User: On this target, one arginine stands out: it sits on a helix, and two aspartates of a designed binder reach toward it. I'd like to learn what such a site asks of a binder. The target is a DNA-binding transcriptional regulator of the XRE family, from unclassified Prevotella, perhaps just one domain of it.
Target sequence: MTDRDETRRRIGLRIAEIRAARKISQTQLAGLTGIKQGNISRIELGRYSVGLDTLETIARALGCTVDFVEAGE
The binder is a nanobody, with residues numbered straight along the chain rather than by an antibody scheme.
Starting nanobody: QVQLQESGGGLVQAGGSLRLSCAASGRTSGIRWIGWFRQAPGKEREFVATVFVDDGKLVYADFVKGRFTLSRDNAKNMVYLQMNSLKPEDTAVYYCGALAPRDSSSPSGFPYYWGQGTQVTVSS

Predicted starting complex, target first:
């Protein structure tokens, strides 16, 4: 498993966790973002790499921002 | 907390129009987006339209096809859904929904707030 694969899976899992905490279904998130529900599922499973604009669109729908976390925190 | 109250539903003939209103009250300054969803009997609640508060971006479901227009009055914390060219398949309970913080001491939780819904019935 490459570092890129691990990051994709970690971020996808994080999206799923936040969506569930907000009690938003994948179908509802699809509506809010304009992303097909099947692609939401693939993103959450780490099976699809998204660009920054798509990631920002998801973050906005979930009430989040995208940023860098410094190493060692 | 945020409270949402819908109004403006009713019975209308196909081809007609209705304007739904949603009043937001409580801790409204933290709302990230606010909009409309609908639920027909036996179906899941589906997205209709929303506005993102930070830049005013409007997003509509594909089935809207220009028939509905969302607008927001920031000063009054009101969101409106103008529905034109109504069809019988638009018959549903329409809910105002919003994403906002639950409280200032719970930074990880942005709960989903819903109103109680307003019935829209479109007769053929």
């Amino acid at each position: 498993m490459t570092d890129r694969d691990e990051t994709r899976r970690r971020i996808g899992l994080r999206i799923a966790e936040i969506r569930a905490a907000r009690k938003i279904s994948q179908t509802q998130l699809a509506g809010l973002t304009g992303i097909k529900q099947g692609n939401i599922s693939r993103i959450e499973l780490g099976r699809y790499s998204v660009g920054l604009d798509t990631l920002e669109t998801i973050a906005r729908a979930l009430g989040c921002t995208v940023d860098f976390v410094e190493a060692g925190e | 907390q945020v409270q949402l109250q819908e109004s403006g539903g009713g019975l209308v003939q196909a081809g007609g129009s209705l304007r739904l209103s949603c009043a937001a009250s409580g801790r409204t300054s933290g709302i990230r987006w606010i909009g409309w969803f609908r639920q027909a009997p036996g179906k899941e609640r589906e997205f209709v339209a929303t506005v993102f508060v930070d830049d005013g971006k409007l997003v509509y479901a594909d089935f809207v096809k220009g028939r509905f227009t969302l607008s927001r009055d920031n000063a009054k914390n009101m969101v409106y859904l103008q529905m034109n060219s109504l069809k019988p398949e638009d018959t549903a309970v329409y809910y105002c929904g919003a994403l906002a913080p639950r409280d200032s001491s719970s930074p990880s939780g942005f709960p989903y707030y819903w109103g109680q819904g307003t019935q829209v019935t479109v007769s053929s």
What holds the two together at the outset?

Reply: Every structure and every binding outcome we discuss is computed; none has been measured. In the starting model, the arginine is the target's Arg60, and the binder's Asp54 and Asp55, both in CDR2, form salt bridges with it. Phe52, also in CDR2, packs against Arg60 and Ala61. Trp33 in CDR1 packs on Leu32 and Ala61 and hydrogen-bonds to the backbone of Ala61. In CDR3, Leu99 meets the target's Leu62, Phe110 meets Arg22 and Tyr112 meets Ile24. Framework residues Phe37 and Phe47 cover Gln28, Gly31 and Leu32.

User: Step 1 combines Arg32Trp in CDR1, Phe52Tyr in CDR2 and Phe110Leu in CDR3. Arg32 only grazes the target's Gly63, while Phe52 and Phe110 pack as you describe. True or false: these edits are predicted to make the nanobody a weaker binder.

Reply: False; it is predicted to become a much stronger binder than the start, so all three edits carry forward. Trp32 now packs on Gly63 and hydrogen-bonds to the backbone of Arg60. Tyr52 keeps the packing of Phe52 and adds a hydrogen bond to the backbone of Ala61. Leu110 moves to Lys23, and Leu99 also reaches Arg22, though Thr50 loses Leu32. The new polar groups on aromatic rings probably help, but the edits came together, so none can take the credit alone.

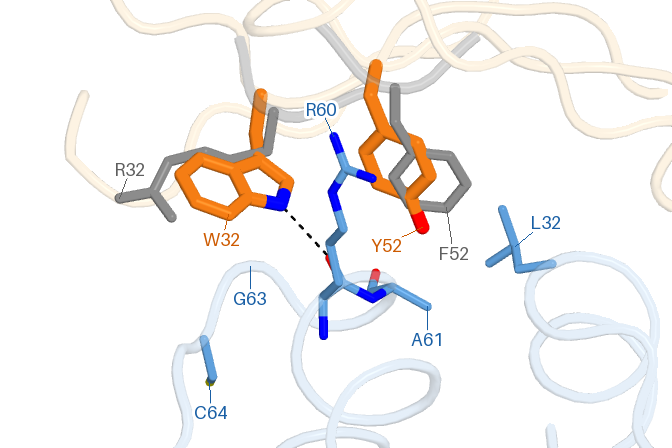
Arg32Trp and Phe52Tyr near target residues Arg60, Ala61 and Gly63, with old side chains gray, new ones orange and the target's residues blue. Only one of the repeated predictions is pictured each time, with dashes for its possible hydrogen bonds; the text goes by what most predictions agree on, which may be fewer bonds.

User: Step 2 is a single edit, Tyr52Asn. Tyr52 packs on Arg60 and Ala61 and bonds to the backbone of Ala61. Say what the edit is predicted to do to the interaction with the target.

Reply: It is predicted to loosen the interaction severely, so Tyr52 stays. With Asn52 the model no longer settles on a dependable placement, and no new contacts can be read. Asparagine is polar but small and has no ring, which suggests that polarity alone cannot stand in for the aromatic surface here.

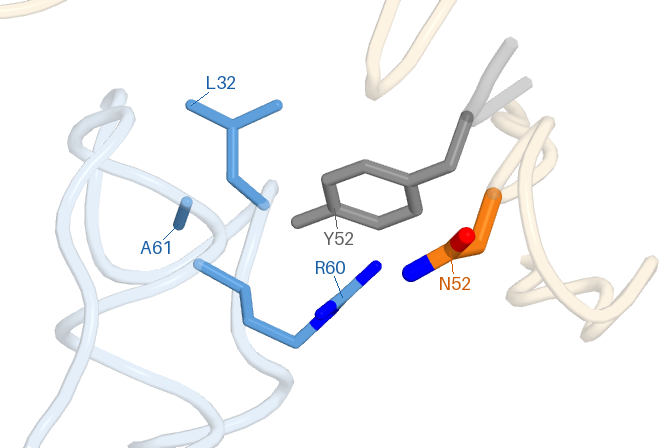
Tyr52Asn beside target residues Leu32, Arg60 and Ala61.

User: Step 3 tries Tyr52Asp at the same place, losing the same contacts but putting a negative charge near Arg60. How would that change the predicted engagement with the target?

Reply: It weakens predicted engagement greatly against the best design so far, and it is not kept. Again there is no reliable pose to examine. The likely reading is that an extra negative charge, even near an arginine, does not make up for the lost ring.

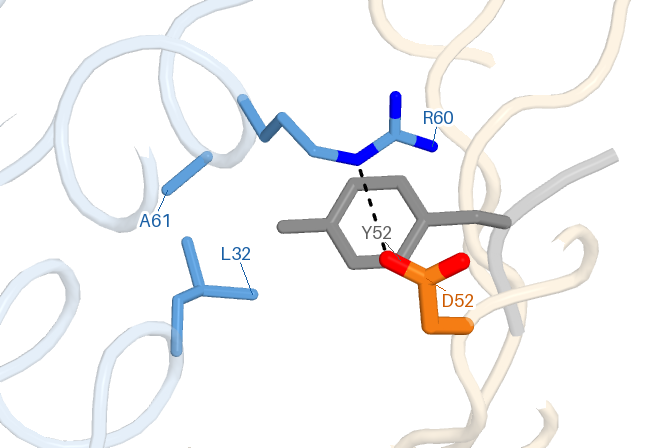
Tyr52Asp beside target residues Leu32, Arg60 and Ala61.

User: Step 4 goes the other way in the same loop: Asp54Tyr trades an acid for an aromatic ring. Asp54 holds a salt bridge with Arg60. What consequence does this have for predicted binding?

Reply: Predicted binding becomes weaker, plainly though not drastically, and Asp54 is retained. Tyr54 finds no lasting contact with the target. Around it, Trp33 packs on Ala61, Thr50 packs on Leu32, and Tyr52 switches its hydrogen bond from the backbone of Ala61 to that of Leu32. These gains do not seem to repay the loss of a negative charge facing Arg60.

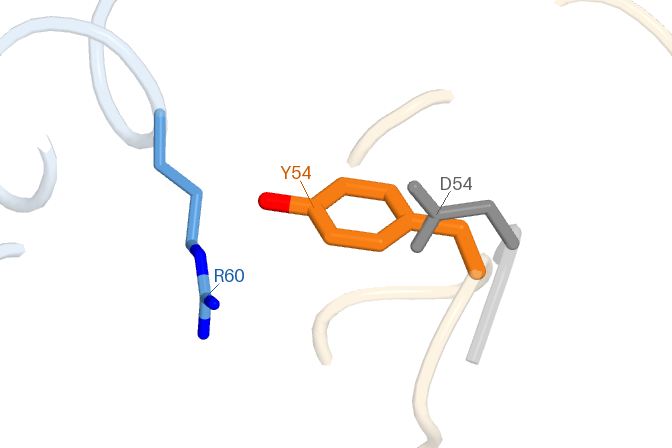
Asp54Tyr beside target residue Arg60.

User: Step 5 makes three edits: Tyr52Trp, Lys57Arg and Tyr112Lys. Tyr52 has the contacts we know, Lys57 in CDR2 lies near the like-charged Arg60, and Tyr112 now packs on Arg22 and Lys23. How would you characterise the predicted impact on the bound state?

Reply: The bound state is predicted to be strongly destabilised, and the trio is dropped. The complex loses its well-defined pose, so the new side chains cannot be placed. One plausible factor is Lys112, which brings a positive charge toward two positive target residues, but the three effects can't be separated.

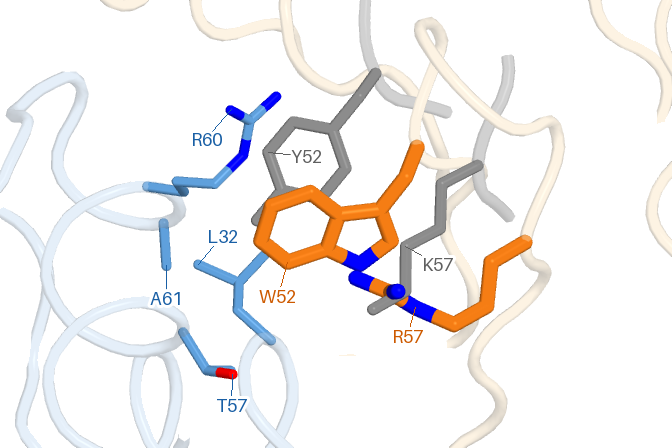
Tyr52Trp and Lys57Arg near target residues Leu32, Thr57, Arg60 and Ala61.

User: Step 6 joins Tyr52Glu, Asp54Arg and Leu110Ala. That touches the Tyr52 contacts, the salt bridge from Asp54 to Arg60, and the packing of Leu110 on Lys23. True or false: the predicted result is a weaker binder.

Reply: True; it is predicted to be far weaker than the best design so far, which stands unchanged. No trustworthy arrangement emerges. Arg54 would set positive charge against Arg60 where an acid had been, a likely source of trouble, though the other two edits may share the blame.

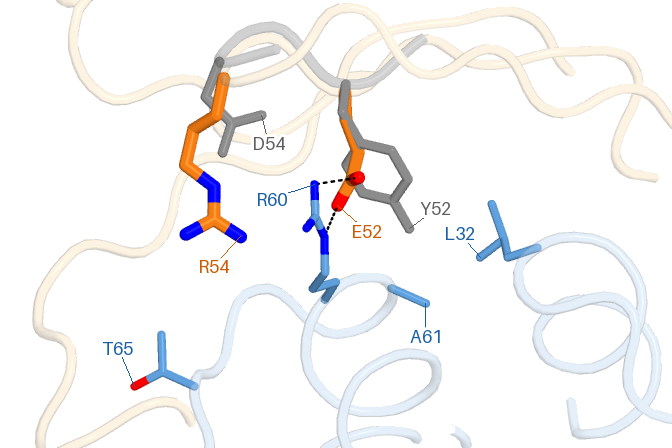
Tyr52Glu and Asp54Arg near target residues Leu32, Arg60, Ala61 and Thr65.

User: Step 7 takes Val59Asn, Leu99Asp and Tyr112Glu. Val59 in CDR2 merely skims Gly31 and Leu32, Leu99 packs on Arg22 and Leu62, and Tyr112 packs on Arg22 and Lys23. Say what these edits are predicted to do to the interaction.

Reply: They are predicted to loosen it heavily, and none is adopted. The interface is left without a firm model. Asp99 would place a charge against the greasy Leu62, which may cost more than any attraction to Arg22 returns; the grouping prevents a firmer verdict.

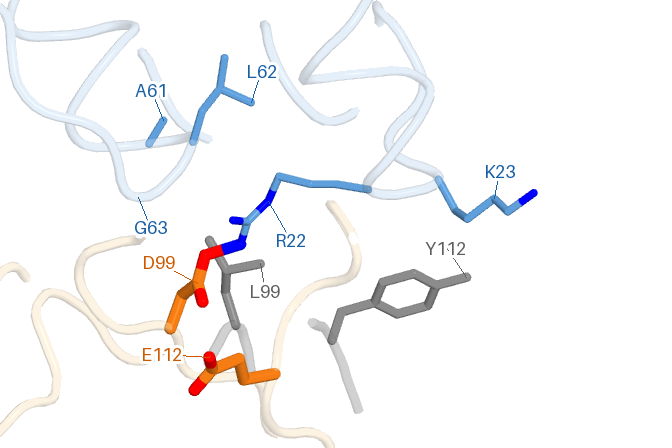
Leu99Asp and Tyr112Glu near target residues Arg22, Lys23, Ala61, Leu62 and Gly63.

User: Step 8 has Trp32Arg, Leu99Glu and Pro111Ser. Trp32 packs on Gly63 and bonds to the backbone of Arg60, Leu99 lies on Arg22 and Leu62, and Pro111 in CDR3 packs on Arg22. How would this change predicted engagement?

Reply: It weakens predicted engagement by a wide margin, so the best design so far is kept. The pose is too uncertain to assign contacts. Arg32 was present in the starting nanobody, which still had a readable interface, so that edit alone need not explain the collapse. Glu99, another charge facing Leu62, is a reasonable suspect.

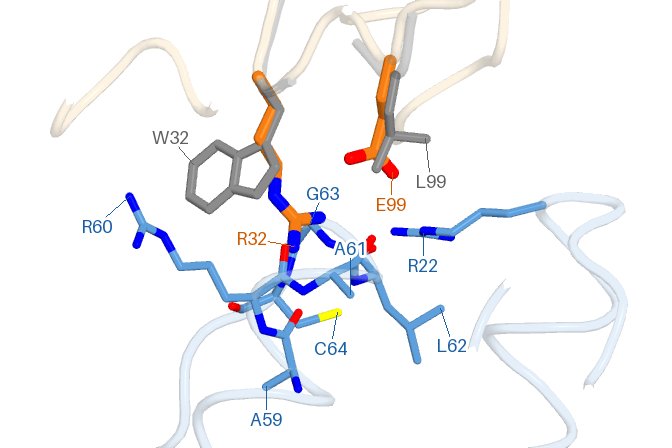
Trp32Arg and Leu99Glu, with the variant laid onto the earlier design's pose, near target residues Arg22, Arg60, Leu62 and Gly63.

User: Step 9 brings Trp32Gln, Tyr52Trp and Val59His. The first two residues both pack on the target and bond to its backbone, while Val59 just brushes Gly31 and Leu32. What consequence do the edits have for predicted binding?

Reply: Predicted binding becomes much weaker, and the edits are set aside. No definite contacts survive in the model. Gln32 gives up an aromatic surface, which may matter, but Trp52 has appeared only in company, so its own effect remains unknown.

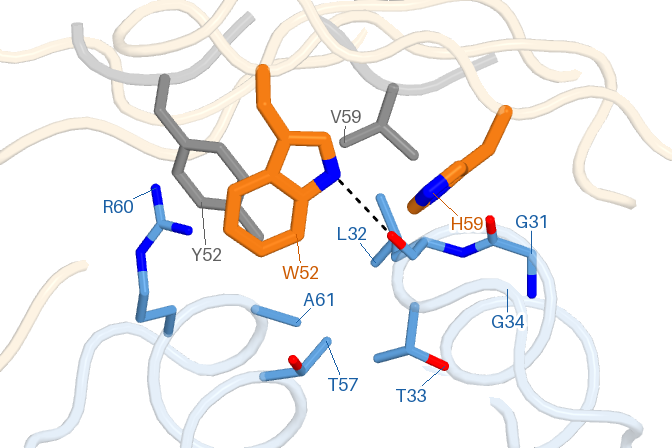
Tyr52Trp and Val59His near target residues Gly31, Leu32, Arg60 and Ala61.

User: Step 10 pairs Tyr52Glu with Lys57Tyr and Tyr112Asp. This removes the positive charge of Lys57 near Arg60, but also the packing of Tyr52 and of Tyr112. How would you characterise the predicted impact on the bound state?

Reply: The bound state is predicted to be badly destabilised compared with the best design so far, and nothing carries over. The model gives no clear placement. Relieving the like charge at position 57 evidently isn't enough to rescue the set, and losing the ring at position 52 is the likeliest common thread with the earlier single edits there.

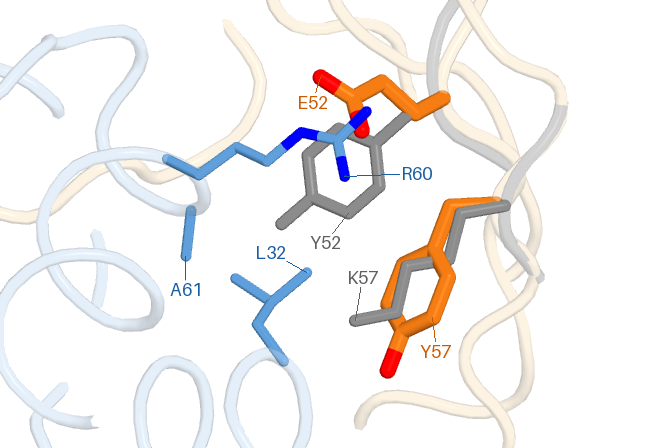
Tyr52Glu and Lys57Tyr, with the variant laid onto the earlier design's pose, near target residues Leu32, Arg60 and Ala61.

User: Step 11 uses Tyr52Gly, Asp54Glu and Tyr112Glu. Asp54Glu keeps the acid that pairs with Arg60, while Tyr52 and Tyr112 lose their packing side chains. True or false: it is predicted to bind more weakly.

Reply: True; it is predicted to bind far more weakly, and the best design so far remains in place. Its interface cannot be resolved with confidence. Glycine has no side chain to cover Arg60 and Ala61, which probably hurts, but whether Glu54 could serve on its own is untested.

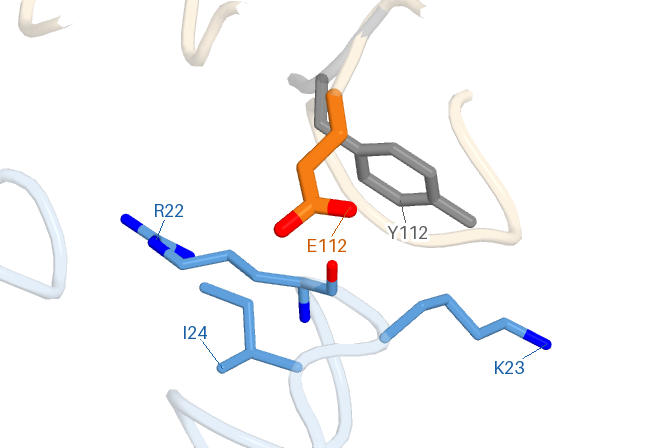
Tyr112Glu, with the variant laid onto the earlier design's pose, near target residues Arg22, Lys23 and Ile24.

User: Step 12 isolates position 112 with Tyr112Leu. Tyr112 packs on Arg22 and Lys23. Say what this edit is predicted to do to the interaction.

Reply: It is predicted to tighten the interaction greatly, and Leu112 joins the best design so far. Leu112 itself makes only glancing contact with Arg22, Lys23 and Ile24, while Leu110 gains packing on Gly63. Perhaps the smaller side chain lets the neighboring loop sit better, but these contacts do not fully account for so large a gain.

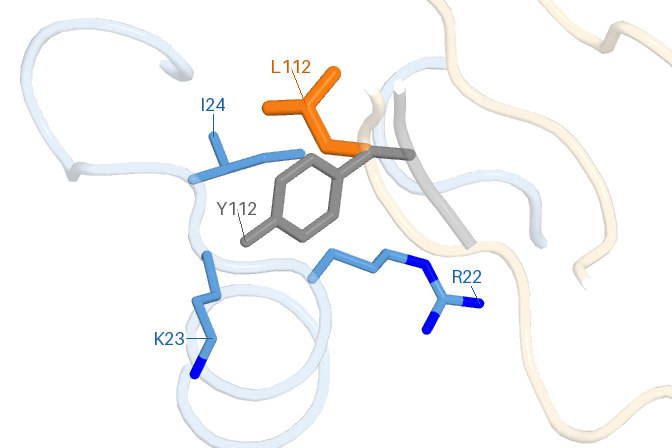
Tyr112Leu near target residues Arg22, Lys23 and Ile24.

User: Step 13 is Pro107Gln, in a stretch of CDR3 where Pro107 has no lasting contact with the target. How would it change predicted engagement?

Reply: It leaves predicted engagement essentially unchanged, so Pro107 stays. Gln107 makes no stable contact either, which fits a position away from the interface.

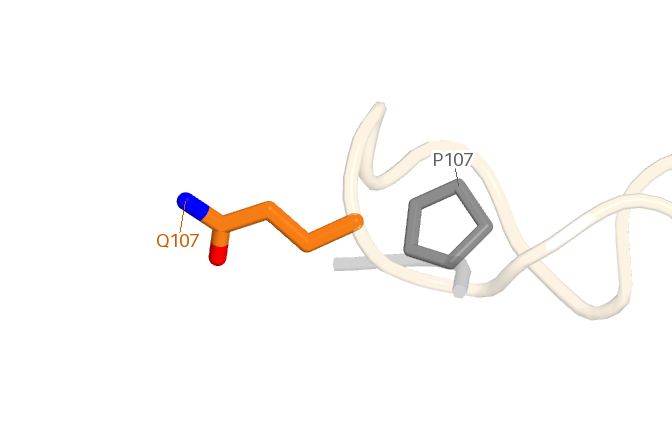
Pro107Gln in CDR3, with no target residue close enough to be drawn.

User: Step 14 is Gly109Lys, also in CDR3. Gly109 lightly touches Arg22. What consequence does the edit have for predicted binding?

Reply: Almost none; predicted binding is about the same, and the edit is not carried forward. Lys109 has no steady contact with the target. It may simply avoid the like-charged Arg22, at little cost because glycine contributed so little.

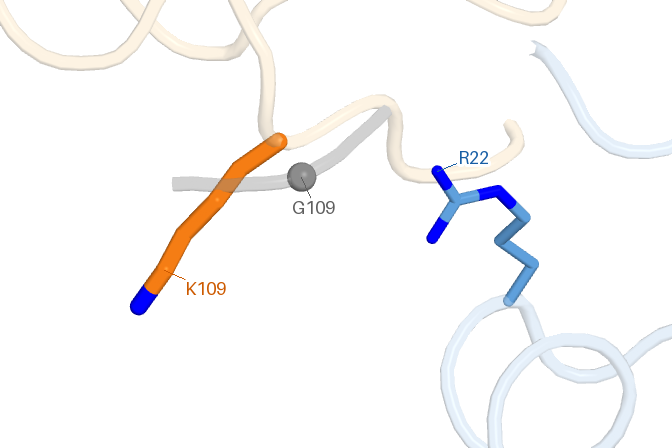
Gly109Lys beside target residue Arg22.

User: Step 15 combines Pro101Gly, Leu110His and Pro111Asp, all in CDR3. Leu110 packs on Gly63; the two prolines have no lasting target contact in the current design. How would you characterise the predicted impact on the bound state?

Reply: The bound state is predicted to be stabilised, a plain gain, and all three edits are carried forward. His110 still packs on Gly63 and adds a hydrogen bond to its backbone. Trp32 also packs on Arg60, while Tyr52 loses its packing on Ala61. Gly101 and Asp111 touch nothing steadily. The polar ring of His110 offers a likely reason, though the shared change leaves the credit undivided.

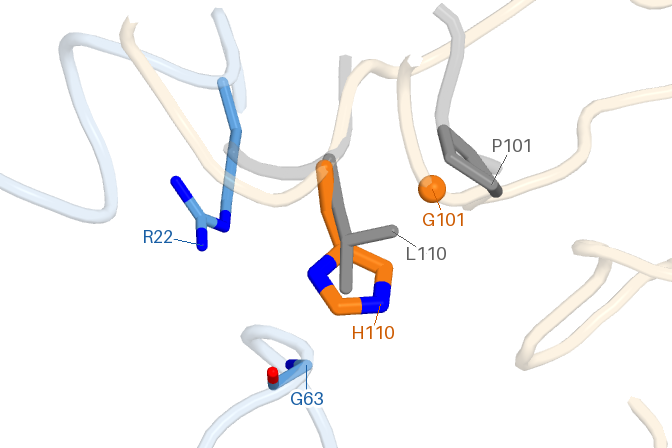
Pro101Gly and Leu110His near target residues Arg22 and Gly63.

User: Step 16 makes Trp32Phe, Asp55Gln and Leu99Phe. Trp32 packs on Arg60 and Gly63 and bonds to the backbone of Arg60, Asp55 has a salt bridge with Arg60, and Leu99 packs on Arg22 and Leu62. True or false: this is predicted to make a weaker binder.

Reply: True; it is predicted to be much weaker, and the edits are rejected. Phe32 keeps only its packing on Gly63, and Gln55 has no steady contact. Phe99 spreads over Arg22, Ile24, Leu62 and Gly63, and Trp33 and Tyr52 pack on Ala61, yet Tyr52 shifts its hydrogen bond to the backbone of Leu32 and His110 loses its packing on Gly63. Losing a negative charge beside Arg60 is a probable contributor, though not an isolated one.

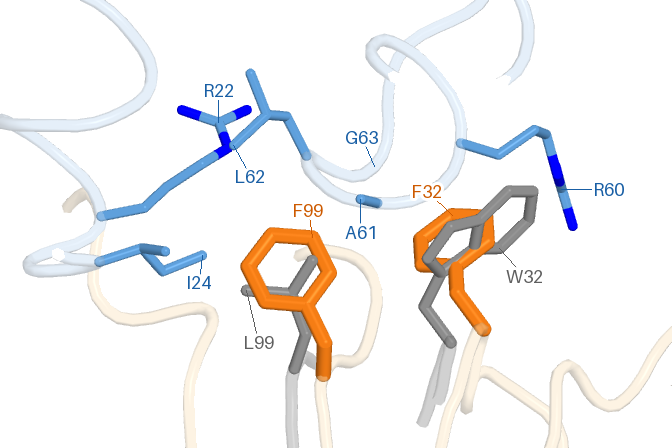
Trp32Phe and Leu99Phe near target residues Arg22, Ile24, Arg60, Leu62 and Gly63.

User: So which design ends up best?

Reply: The one from step 15, predicted to bind far better than the start. It carries Arg32Trp, Phe52Tyr, Pro101Gly, Phe110His, Pro111Asp and Tyr112Leu.
Final nanobody: QVQLQESGGGLVQAGGSLRLSCAASGRTSGIWWIGWFRQAPGKEREFVATVYVDDGKLVYADFVKGRFTLSRDNAKNMVYLQMNSLKPEDTAVYYCGALAGRDSSSPSGHDLYWGQGTQVTVSS

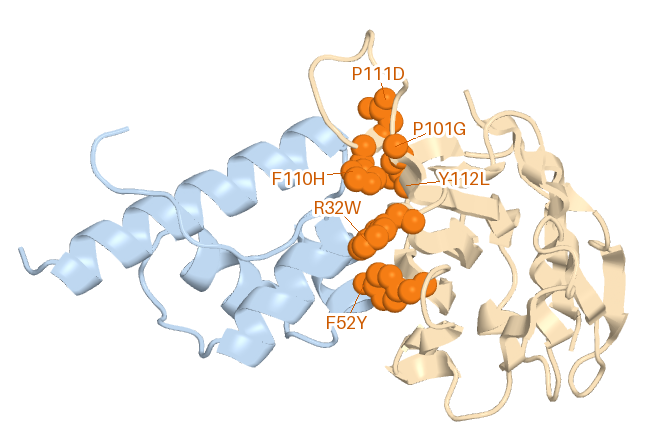
The whole final complex, with the target pale blue, the nanobody pale orange and the side chains that differ from the start as orange spheres.

User: What does this target want from a binder, then?

Reply: The predictions favor negative charge facing Arg60. Asp54 is the better supported case, since Asp54Tyr alone is predicted to weaken binding; Asp55 was changed only within a group. Position 52 wants an aromatic ring: tyrosine serves in the final design and phenylalanine in the start, while asparagine and aspartate each fail alone. Tryptophan there is unresolved.

At position 32, tryptophan covers Arg60 and Gly63 and bonds to the backbone of Arg60, though its benefit was never isolated. Leu99 suits the patch formed by Arg22 and Leu62; acids and phenylalanine there appear only in failing groups, so caution is wiser than a firm ban. At position 110, a side chain that can both pack and hydrogen-bond near Gly63, such as histidine, looks promising. At position 112, leucine is clearly favored over tyrosine, and charged replacements have only failed in company.

Positions 107 and 109 tolerate the single changes tried, so they offer little leverage. The framework contacts, Phe37 and Arg45 with Gln28, Glu44 with Thr27, and Phe47 with Gly31 and Leu32, were never varied; keeping them is prudent, not proven. Above all, the predictions advise against giving up the ring at position 52 or the acid at position 54.